A nanobody against archaeal thioredoxin, round by round

The target is an archaeal thioredoxin: MSLELIDFSATWCGPCRMQKPIIEELKTKYAKVNFRIVDIDESPDMARTYNIHAVPTLVVLKDGKEVSRFVGVSSKEKLETEIGKYL

The starting binder is a nanobody, numbered sequentially rather than by an antibody scheme: QLQLVESGGGLVQAGGSMRLSCAASGTDINYDMGWHRQAPGKQRELVARIHSGEIYYDDSVKGRFTISRDNTKNTVYLQMNSLKVEDTAVYYCAALRVDYDWLAISLDPYWGQGTQVTVSS

Backbone model:
Amino acid sequence: MSLELIDFSATWCGPCRMQKPIIEELKTKYAKVNFRIVDIDESPDMARTYNIHAVPTLVVLKDGKEVSRFVGVSSKEKLETEIGKYL
Amino acid sequence: QLQLVESGGGLVQAGGSMRLSCAASGTDINYDMGWHRQAPGKQRELVARIHSGEIYYDDSVKGRFTISRDNTKNTVYLQMNSLKVEDTAVYYCAALRVDYDWLAISLDPYWGQGTQVTVSS
């Protein structure tokens, strides 16, 4: 069983820079969750597969299936609440 | 409906300078504004963006190009200095809608019609 959170991001995106330290902090706290930051310009096929229409967009996957998403900067507390549903 | 009109393109000698303008009309919606370019046979690429004083430049133009914005005229400028032949392209003004809480940037851009910049050796 796996739980993954993908942060779809871009280098030119100011809000994405706000989101990144939150993701890095969660990585240190939740070793069983696979946190990824994916640059939409470097990985356009992934952005297309997940129908990403804004950045940042955070997609939560349980066993490879999308179970939730958040559009825009999301707080640590909001993300902890969501991933906690699947731990 | 947002309309973007570019101007200021043309022919210039290598080493020269040129200023592009992009006038936005039709709404006062908050936008992340920028310039893209498309050289013959290549994909459209980001050159510069500006939002609330925050500025991004592609590495190929840093130190040579300057983006600026006049909110009283709803106009974004691209000052291009030390122009090279490889800067030859159609330059497009682009606008991305910003969530008015400034939490996300839409990936569905509004485009201008483009202005040709030709740099001759």
């Amino acid at each position: 069983m796996s739980l993954e959170l993908i942060d779809f991001s871009a280098t030119w995106c100011g809000p994405c820079r706000m989101q990144k330290p939150i993701i890095e902090e969660l990585k240190t706290k939740y070793a069983k969750v696979n946190f990824r930051i994916v640059d939409i310009d470097e990985s356009p096929d992934m952005a297309r597969t997940y129908n990403i229409h804004a950045v940042p967009t955070l997609v939560v996957l349980k066993d490879g299936k999308e179970v939730s998403r958040f559009v825009g900067v999301s707080s640590k507390e909001k993300l902890e609440t969501e991933i906690g549903k699947y731990l | 409906q947002l309309q973007l009109v570019e101007s200021g393109g043309g022919l210039v000698q290598a080493g020269g300078s040129m200023r592009l303008s992009c006038a936005a009309s039709g709404t006062d919606i908050n936008y992340d504004m920028g310039w893209h370019r498309q050289a013959p046979g290549k994909q459209r690429e980001l050159v510069a963006r500006i939002h609330s004083g925050e500025i991004y430049y592609d590495d190929s133009v840093k130190g040579r190009f300057t983006i600026s914005r006049d909110n009283t005229k709803n106009t974004v400028y691209l000052q291009m200095n030390s122009l090279k032949v490889e800067d030859t392209a159609v330059y497009y003004c682009a606008a991305l809608r910003v969530d008015y809480d400034w939490l996300a940037i839409s990936l569905d851009p509004y485009w201008g019609q483009g202005t040709q910049v030709t740099v001759s050796s």

Every structure and every effect on binding described here is a computational prediction, not a measurement.

Is the binder substitution Tyr56Ile affinity-enhancing, affinity-reducing or neutral? It is predicted to be neutral. Tyr56, in the binder's CDR2 loop, rests against the target's Trp12, and isoleucine does the same. Elsewhere, the binder's Asp108 gains a hydrogen bond to target His53, while framework residue Leu46 loses touch with Trp12. An aromatic ring seems dispensable here, but the starting design remains the incumbent.

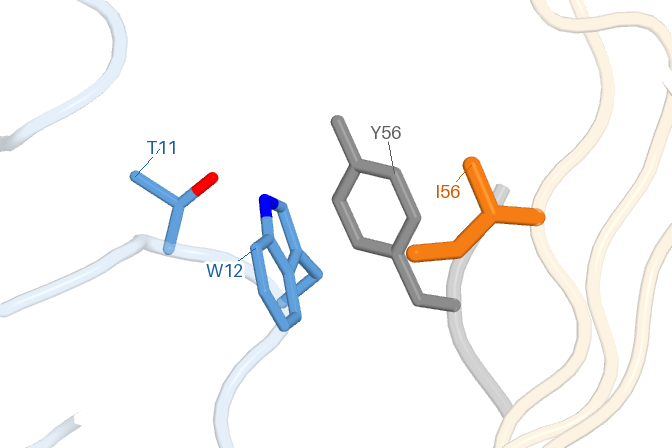
Tyr56Ile, with the old side chain in gray, the new one in orange, and target residues Thr11 and Trp12 in blue. Each close-up shows one of several predicted models, with close polar atoms joined by dashes; the description keeps to bonds found in a majority of the models.

Does Trp102Thr weaken or strengthen binding? It strengthens predicted binding greatly. The bulky CDR3 tryptophan only grazes the target's Pro15, whereas threonine makes a backbone hydrogen bond with target Val73. The binder's Leu103 gives up its own backbone bond to Val73 and settles against Pro15, while binder residues Ala104 and Tyr56 reach the target's Val71 and Thr11, respectively. The smaller side chain probably lets the loop seat more snugly. This variant becomes the incumbent.

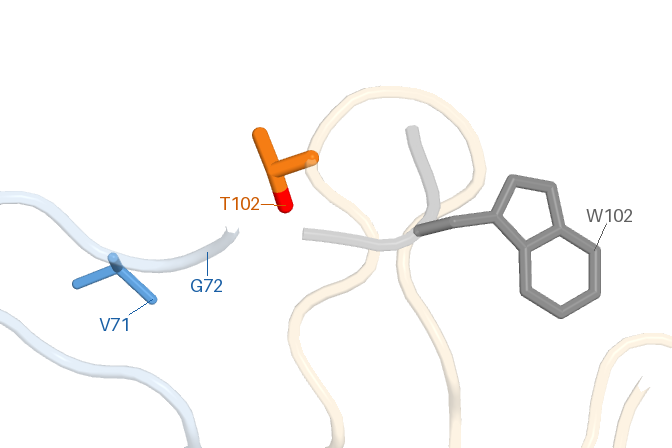
Trp102Thr beside target Val71 and Gly72, with the old binder laid onto the new pose.

Might the Leu103Ile variant be expected to bind more poorly? Yes, much poorer binding is expected. In CDR3, leucine touches the target's Pro15, Met18 and Val73. Isoleucine restores the backbone bond to Val73 but loses Met18, and the binder's Ala104 comes away from target Val71. Branching next to the backbone may cost it the reach this hydrophobic patch needs. Leucine stays.

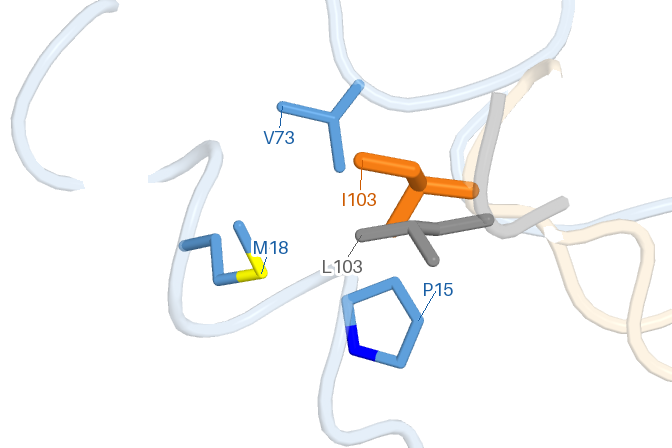
Leu103Ile with target residues Pro15, Met18 and Val73.

What is the best estimate for Leu107Tyr: does it strengthen, weaken or preserve binding? It weakens it sharply, by this estimate. This CDR3 leucine nestles among the target's Trp12, Ile40, Ile52, His53, Ala54 and Val55, with a backbone hydrogen bond to His53. Tyrosine keeps that bond and adds one to the backbone of Ile52, but loses Val55. The new bond apparently cannot make up for a poorer fit in a largely hydrophobic pocket, and the incumbent stands.

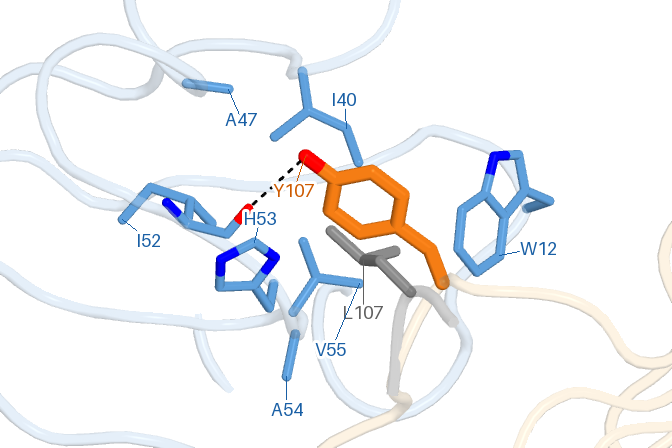
Leu107Tyr among target residues including Trp12, Ile40, Ile52, His53 and Val55.

Does binding drop with Ile105Trp? Yes, predicted binding drops steeply. Ile105, also in CDR3, lies against the target's Trp12, Cys13 and Pro15, and its backbone pairs with that of target Val55. Tryptophan retains all of this except the contact with Cys13. Its broad ring may be too large to tuck in where isoleucine does, so the substitution is left behind.

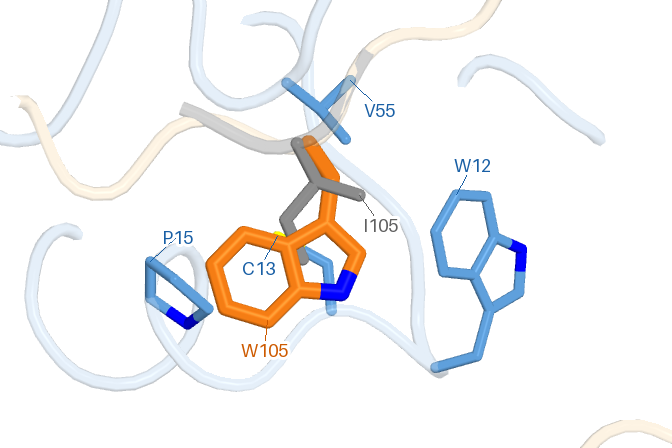
Ile105Trp with target residues Trp12, Cys13, Pro15 and Val55.

What should we expect Thr102Gln to do to binding, if anything? Probably weaken it, and by a lot. Glutamine keeps the backbone bond to target Val73, but the surrounding contacts revert to their starting arrangement. Binder residues Tyr56, Leu103 and Ala104 let go of the target's Thr11, Pro15 and Val71, respectively, and Leu103 bonds to Val73 again. This suggests that threonine's value lies in the packing it permits nearby, more than in its backbone bond alone. Thr102 is retained.

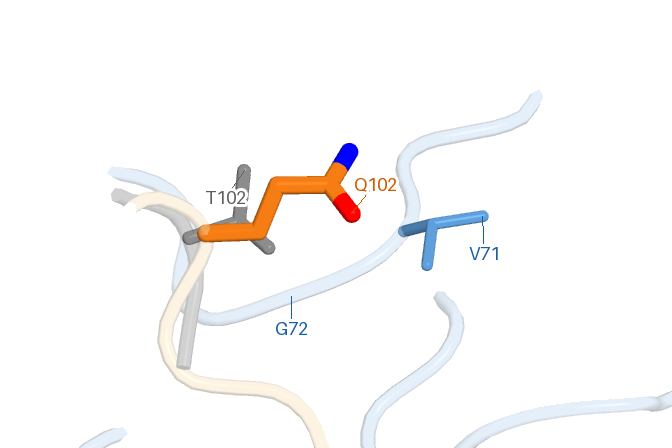
Thr102Gln beside target Val71 and Gly72.

How should Tyr56Arg together with Ile105Arg be classified? The pair is predicted to be strongly affinity-reducing. Arg56 still meets the target's Trp12 but loses Thr11, Arg105 loses target Cys13, and the binder's Leu46 parts from Trp12. Long, charged side chains plausibly suit this nonpolar surface badly, although the round cannot divide the blame between them. Neither is kept.

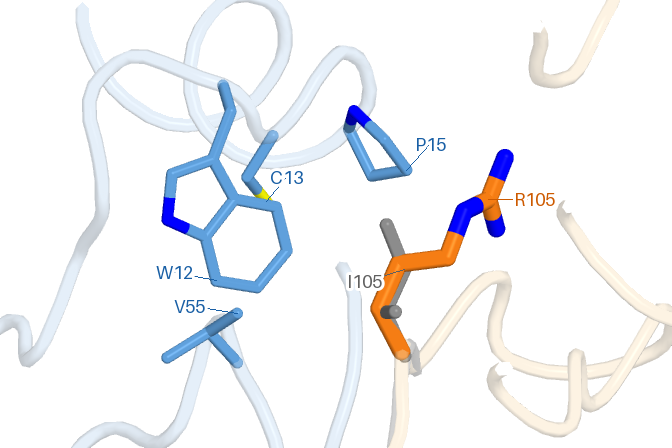
Ile105Arg with target residues Trp12, Cys13, Pro15 and Val55.

Does Leu107Phe weaken or strengthen binding? It weakens it greatly in the model. Phenylalanine touches the same target residues as leucine, Val55 included, and keeps the backbone bond to His53, so the contacts do not explain the loss. Since tyrosine also fares badly, a reasonable inference is that the pocket prefers leucine's size and shape to a flat ring. The incumbent is unchanged.

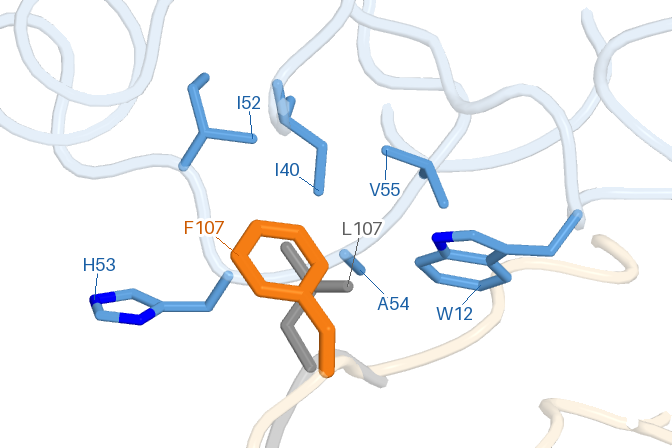
Leu107Phe among target residues Trp12, Ile40 and Ile52 through Val55.

Might a variant carrying Tyr56Asn and Ala104Arg bind more poorly? Yes, poorer binding is expected. The short, polar Asn56 loses the target's Thr11 and only brushes Trp12, while Arg104 in CDR3 leans on target Val71 as alanine does. The binder's Leu46 also loses Trp12, and its Leu103 trades contact with target Pro15 for the backbone bond to Val73. Thinner packing around Trp12 may be responsible, but neither substitution is tested alone. Both are set aside.

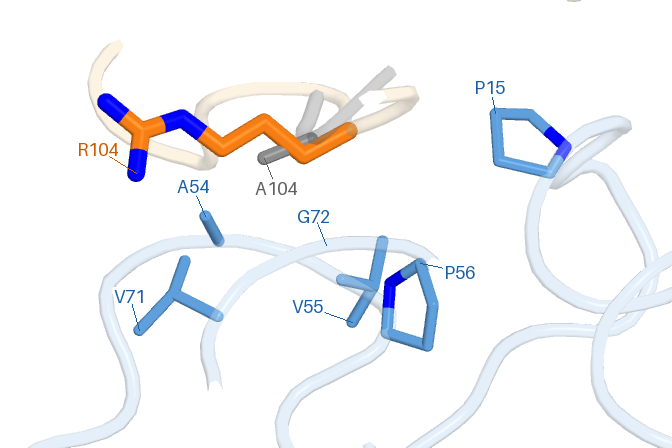
Ala104Arg with nearby target residues including Pro15, Pro56, Val71 and Gly72.

At a best estimate, does Arg49Phe strengthen, weaken or preserve binding? It weakens it severely, by this estimate. Arg49 in CDR2 lies against the target's Trp12, and arginine generally pairs well with an aromatic face. The phenylalanine variant cannot be placed reliably on the target, so there are no new contacts to interpret. Arginine stays.

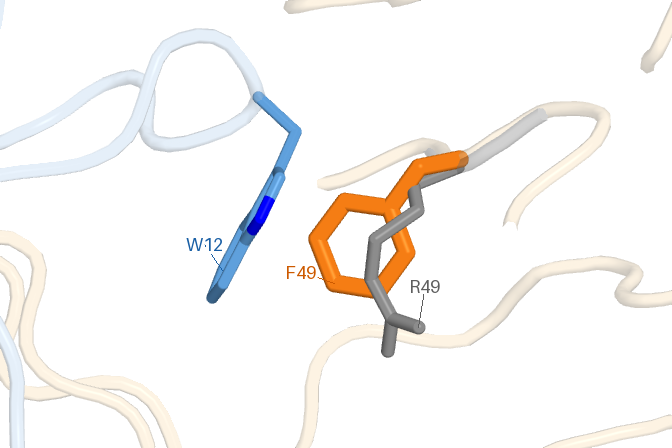
Arg49Phe near target Trp12, with the variant laid onto the earlier design's pose.

With Leu103Phe and Ile105Leu together, does binding drop? Yes, it is predicted to drop. Phe103 still covers the target's Pro15, Met18 and Val73, while Leu105 keeps target Trp12, Cys13 and Pro15 and the backbone bond to Val55. These unchanged contacts offer no explanation. Finer details of shape may matter at either position, and the incumbent keeps its place.

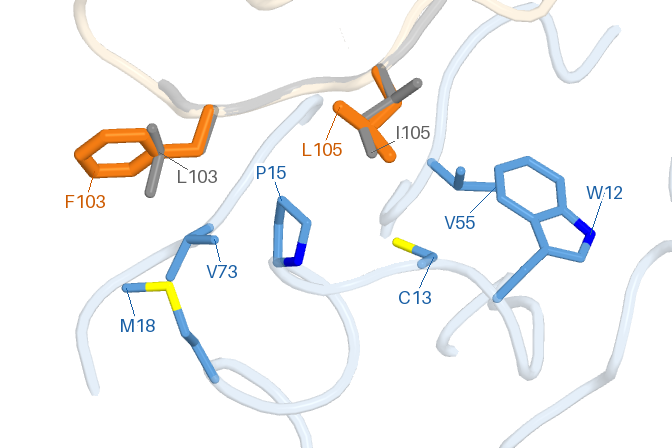
Leu103Phe and Ile105Leu with target residues Trp12, Cys13, Pro15, Met18, Val55 and Val73.

What would Arg49Asp with Tyr56Phe be expected to do to binding? Probably weaken it a great deal. Both positions leave the target's Trp12 for its Arg17, Asp49 through a salt bridge and Phe56 through packing. The binder's His36 now meets Trp12, but its Glu54 loses the salt bridge it had with Arg17, and contact with target Thr11 goes too. The pair seems to rearrange the interface, merely swapping one charge partner for another. It is not carried forward.

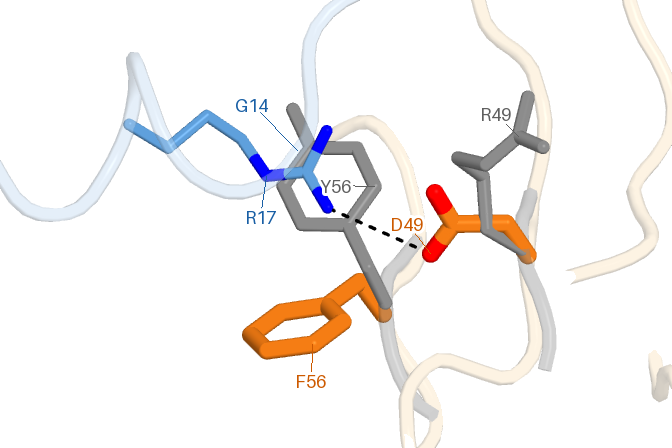
Arg49Asp and Tyr56Phe near target Gly14 and Arg17, with the old binder laid onto the new pose.

Is Tyr56Arg plus Ser106Arg affinity-enhancing, affinity-reducing or neutral? It is computed to be strongly affinity-reducing. Arg56 leaves the target's Thr11 and Trp12 for a salt bridge with Asp41, while CDR3 position 106 only skims target His53 and Ala54 with either side chain. The binder's His51 picks up Trp12 and its Leu103 bonds to the backbone of target Val73, but binder residues Leu46, Glu54 and Ala104 lose their holds on Trp12, Arg17 and Val71, respectively. Again a new salt bridge appears not to repay what is lost around it, and the incumbent stands.

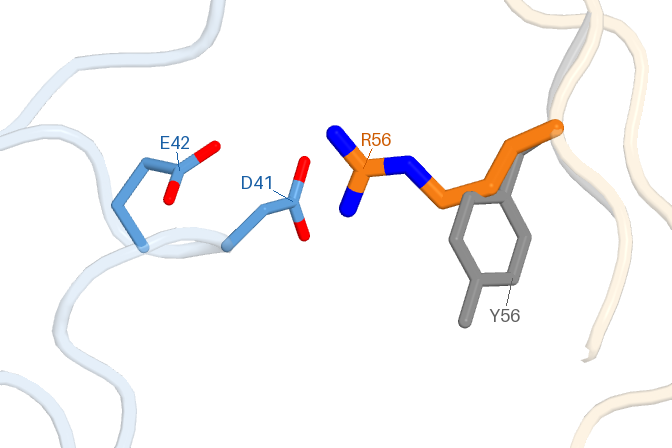
Tyr56Arg near target Asp41 and Glu42, with the old binder laid onto the new pose.

Does Asp28Ile weaken or strengthen binding? It strengthens it, according to the prediction. This CDR1 position has no lasting contact with the target as either aspartate or isoleucine, so the contacts cannot account for the gain. An indirect effect on loop shape or overall charge is possible. Ile28 joins Thr102 in the new incumbent.

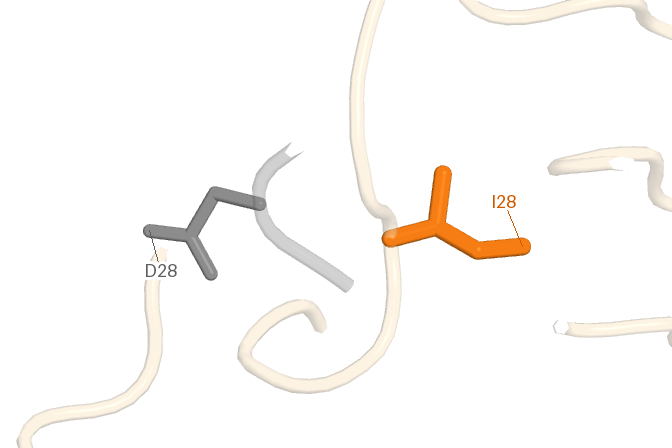
Asp28Ile, with the old binder laid onto the new pose and no target residue close enough to draw.

Might His51Leu with Tyr100Pro be expected to bind more poorly? No, the prediction is that it binds better. Neither original residue touches the target consistently. Leu51 in CDR2 now rests on the target's Pro15, a natural partner for a nonpolar side chain, while Pro100 in CDR3 still makes no stable contact. The added packing may help, and proline may stiffen the loop, but their contributions cannot be separated. Both enter the incumbent.

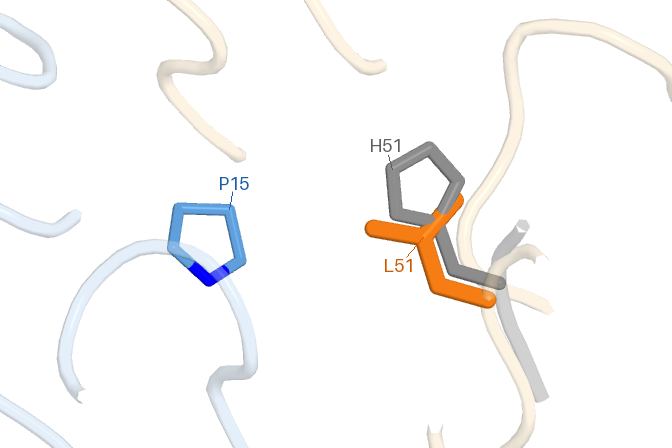
His51Leu beside target Pro15.

What is the best estimate for Leu96Phe: stronger, weaker or preserved binding? Preserved, by this estimate. Leu96, at the base of CDR3, touches the target's Trp12. Phenylalanine does not hold that contact, and the binder's Leu107 also slips off target Val55. Those particular contacts seem dispensable in this setting, but with no gain on offer, Leu96 stays.

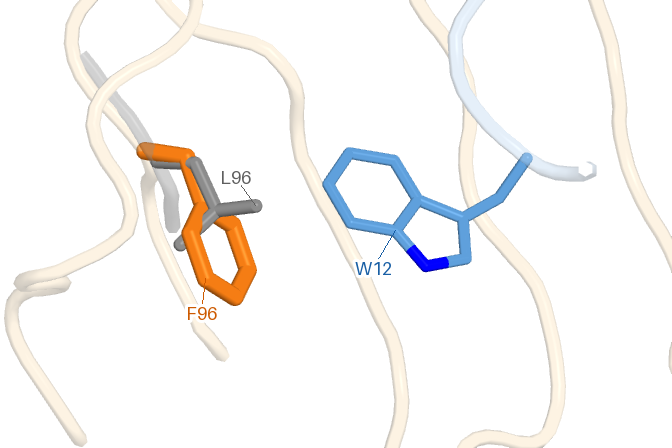
Leu96Phe with target Trp12.

Does binding drop with Leu103Tyr? No, predicted binding holds steady. Tyrosine spans the target's Pro15, Met18 and Val73 just as leucine does. Set beside the isoleucine result, this suggests that reaching across the patch matters more than whether the side chain is aromatic. The incumbent keeps leucine.

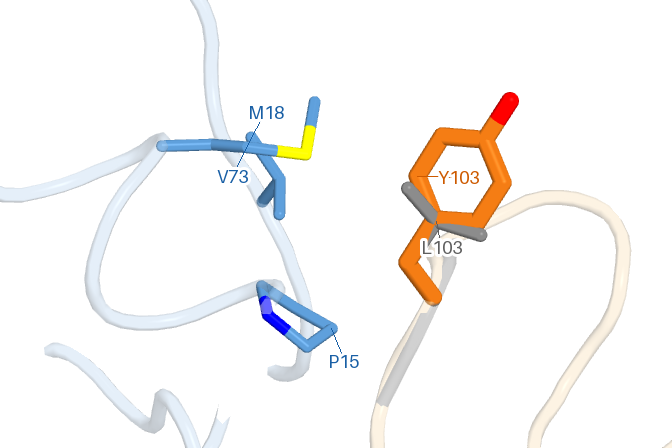
Leu103Tyr with target residues Pro15, Met18 and Val73.

The best design of the series carries Asp28Ile, His51Leu, Tyr100Pro and Trp102Thr, has a confidently modelled interface, and is predicted to bind far better than the start: QLQLVESGGGLVQAGGSMRLSCAASGTIINYDMGWHRQAPGKQRELVARILSGEIYYDDSVKGRFTISRDNTKNTVYLQMNSLKVEDTAVYYCAALRVDPDTLAISLDPYWGQGTQVTVSS

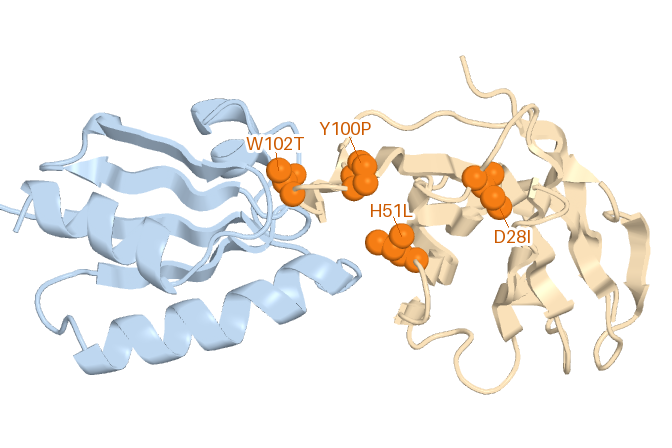
The whole final complex, with the target in pale blue, the binder in pale orange and the side chains that differ from the start as orange spheres.

For this target, the predictions favor a CDR3 that combines backbone hydrogen bonds with closely fitted side chains. Binder positions 102, 105 and 107 pair with the backbone of the target's Val73, Val55 and His53, respectively. Position 102 does best with compact threonine, far ahead of tryptophan or glutamine. Position 103 wants a side chain that reaches target Met18, as leucine and tyrosine do. Isoleucine is preferred at 105, against target Cys13, and leucine at 107, in the pocket by target Ile40.

Around that loop, the predictions favor keeping the target's Trp12 covered, with arginine at binder position 49 and tyrosine or isoleucine at 56, and preserving the salt bridge from binder Glu54 to target Arg17. They also favor Leu51 and Pro100 as a pair in the binder, and Ile28 for reasons the contacts do not reveal. They argue against aromatic rings at 105 or 107, isoleucine at 103, and new charges that come at the expense of the existing packing around Trp12.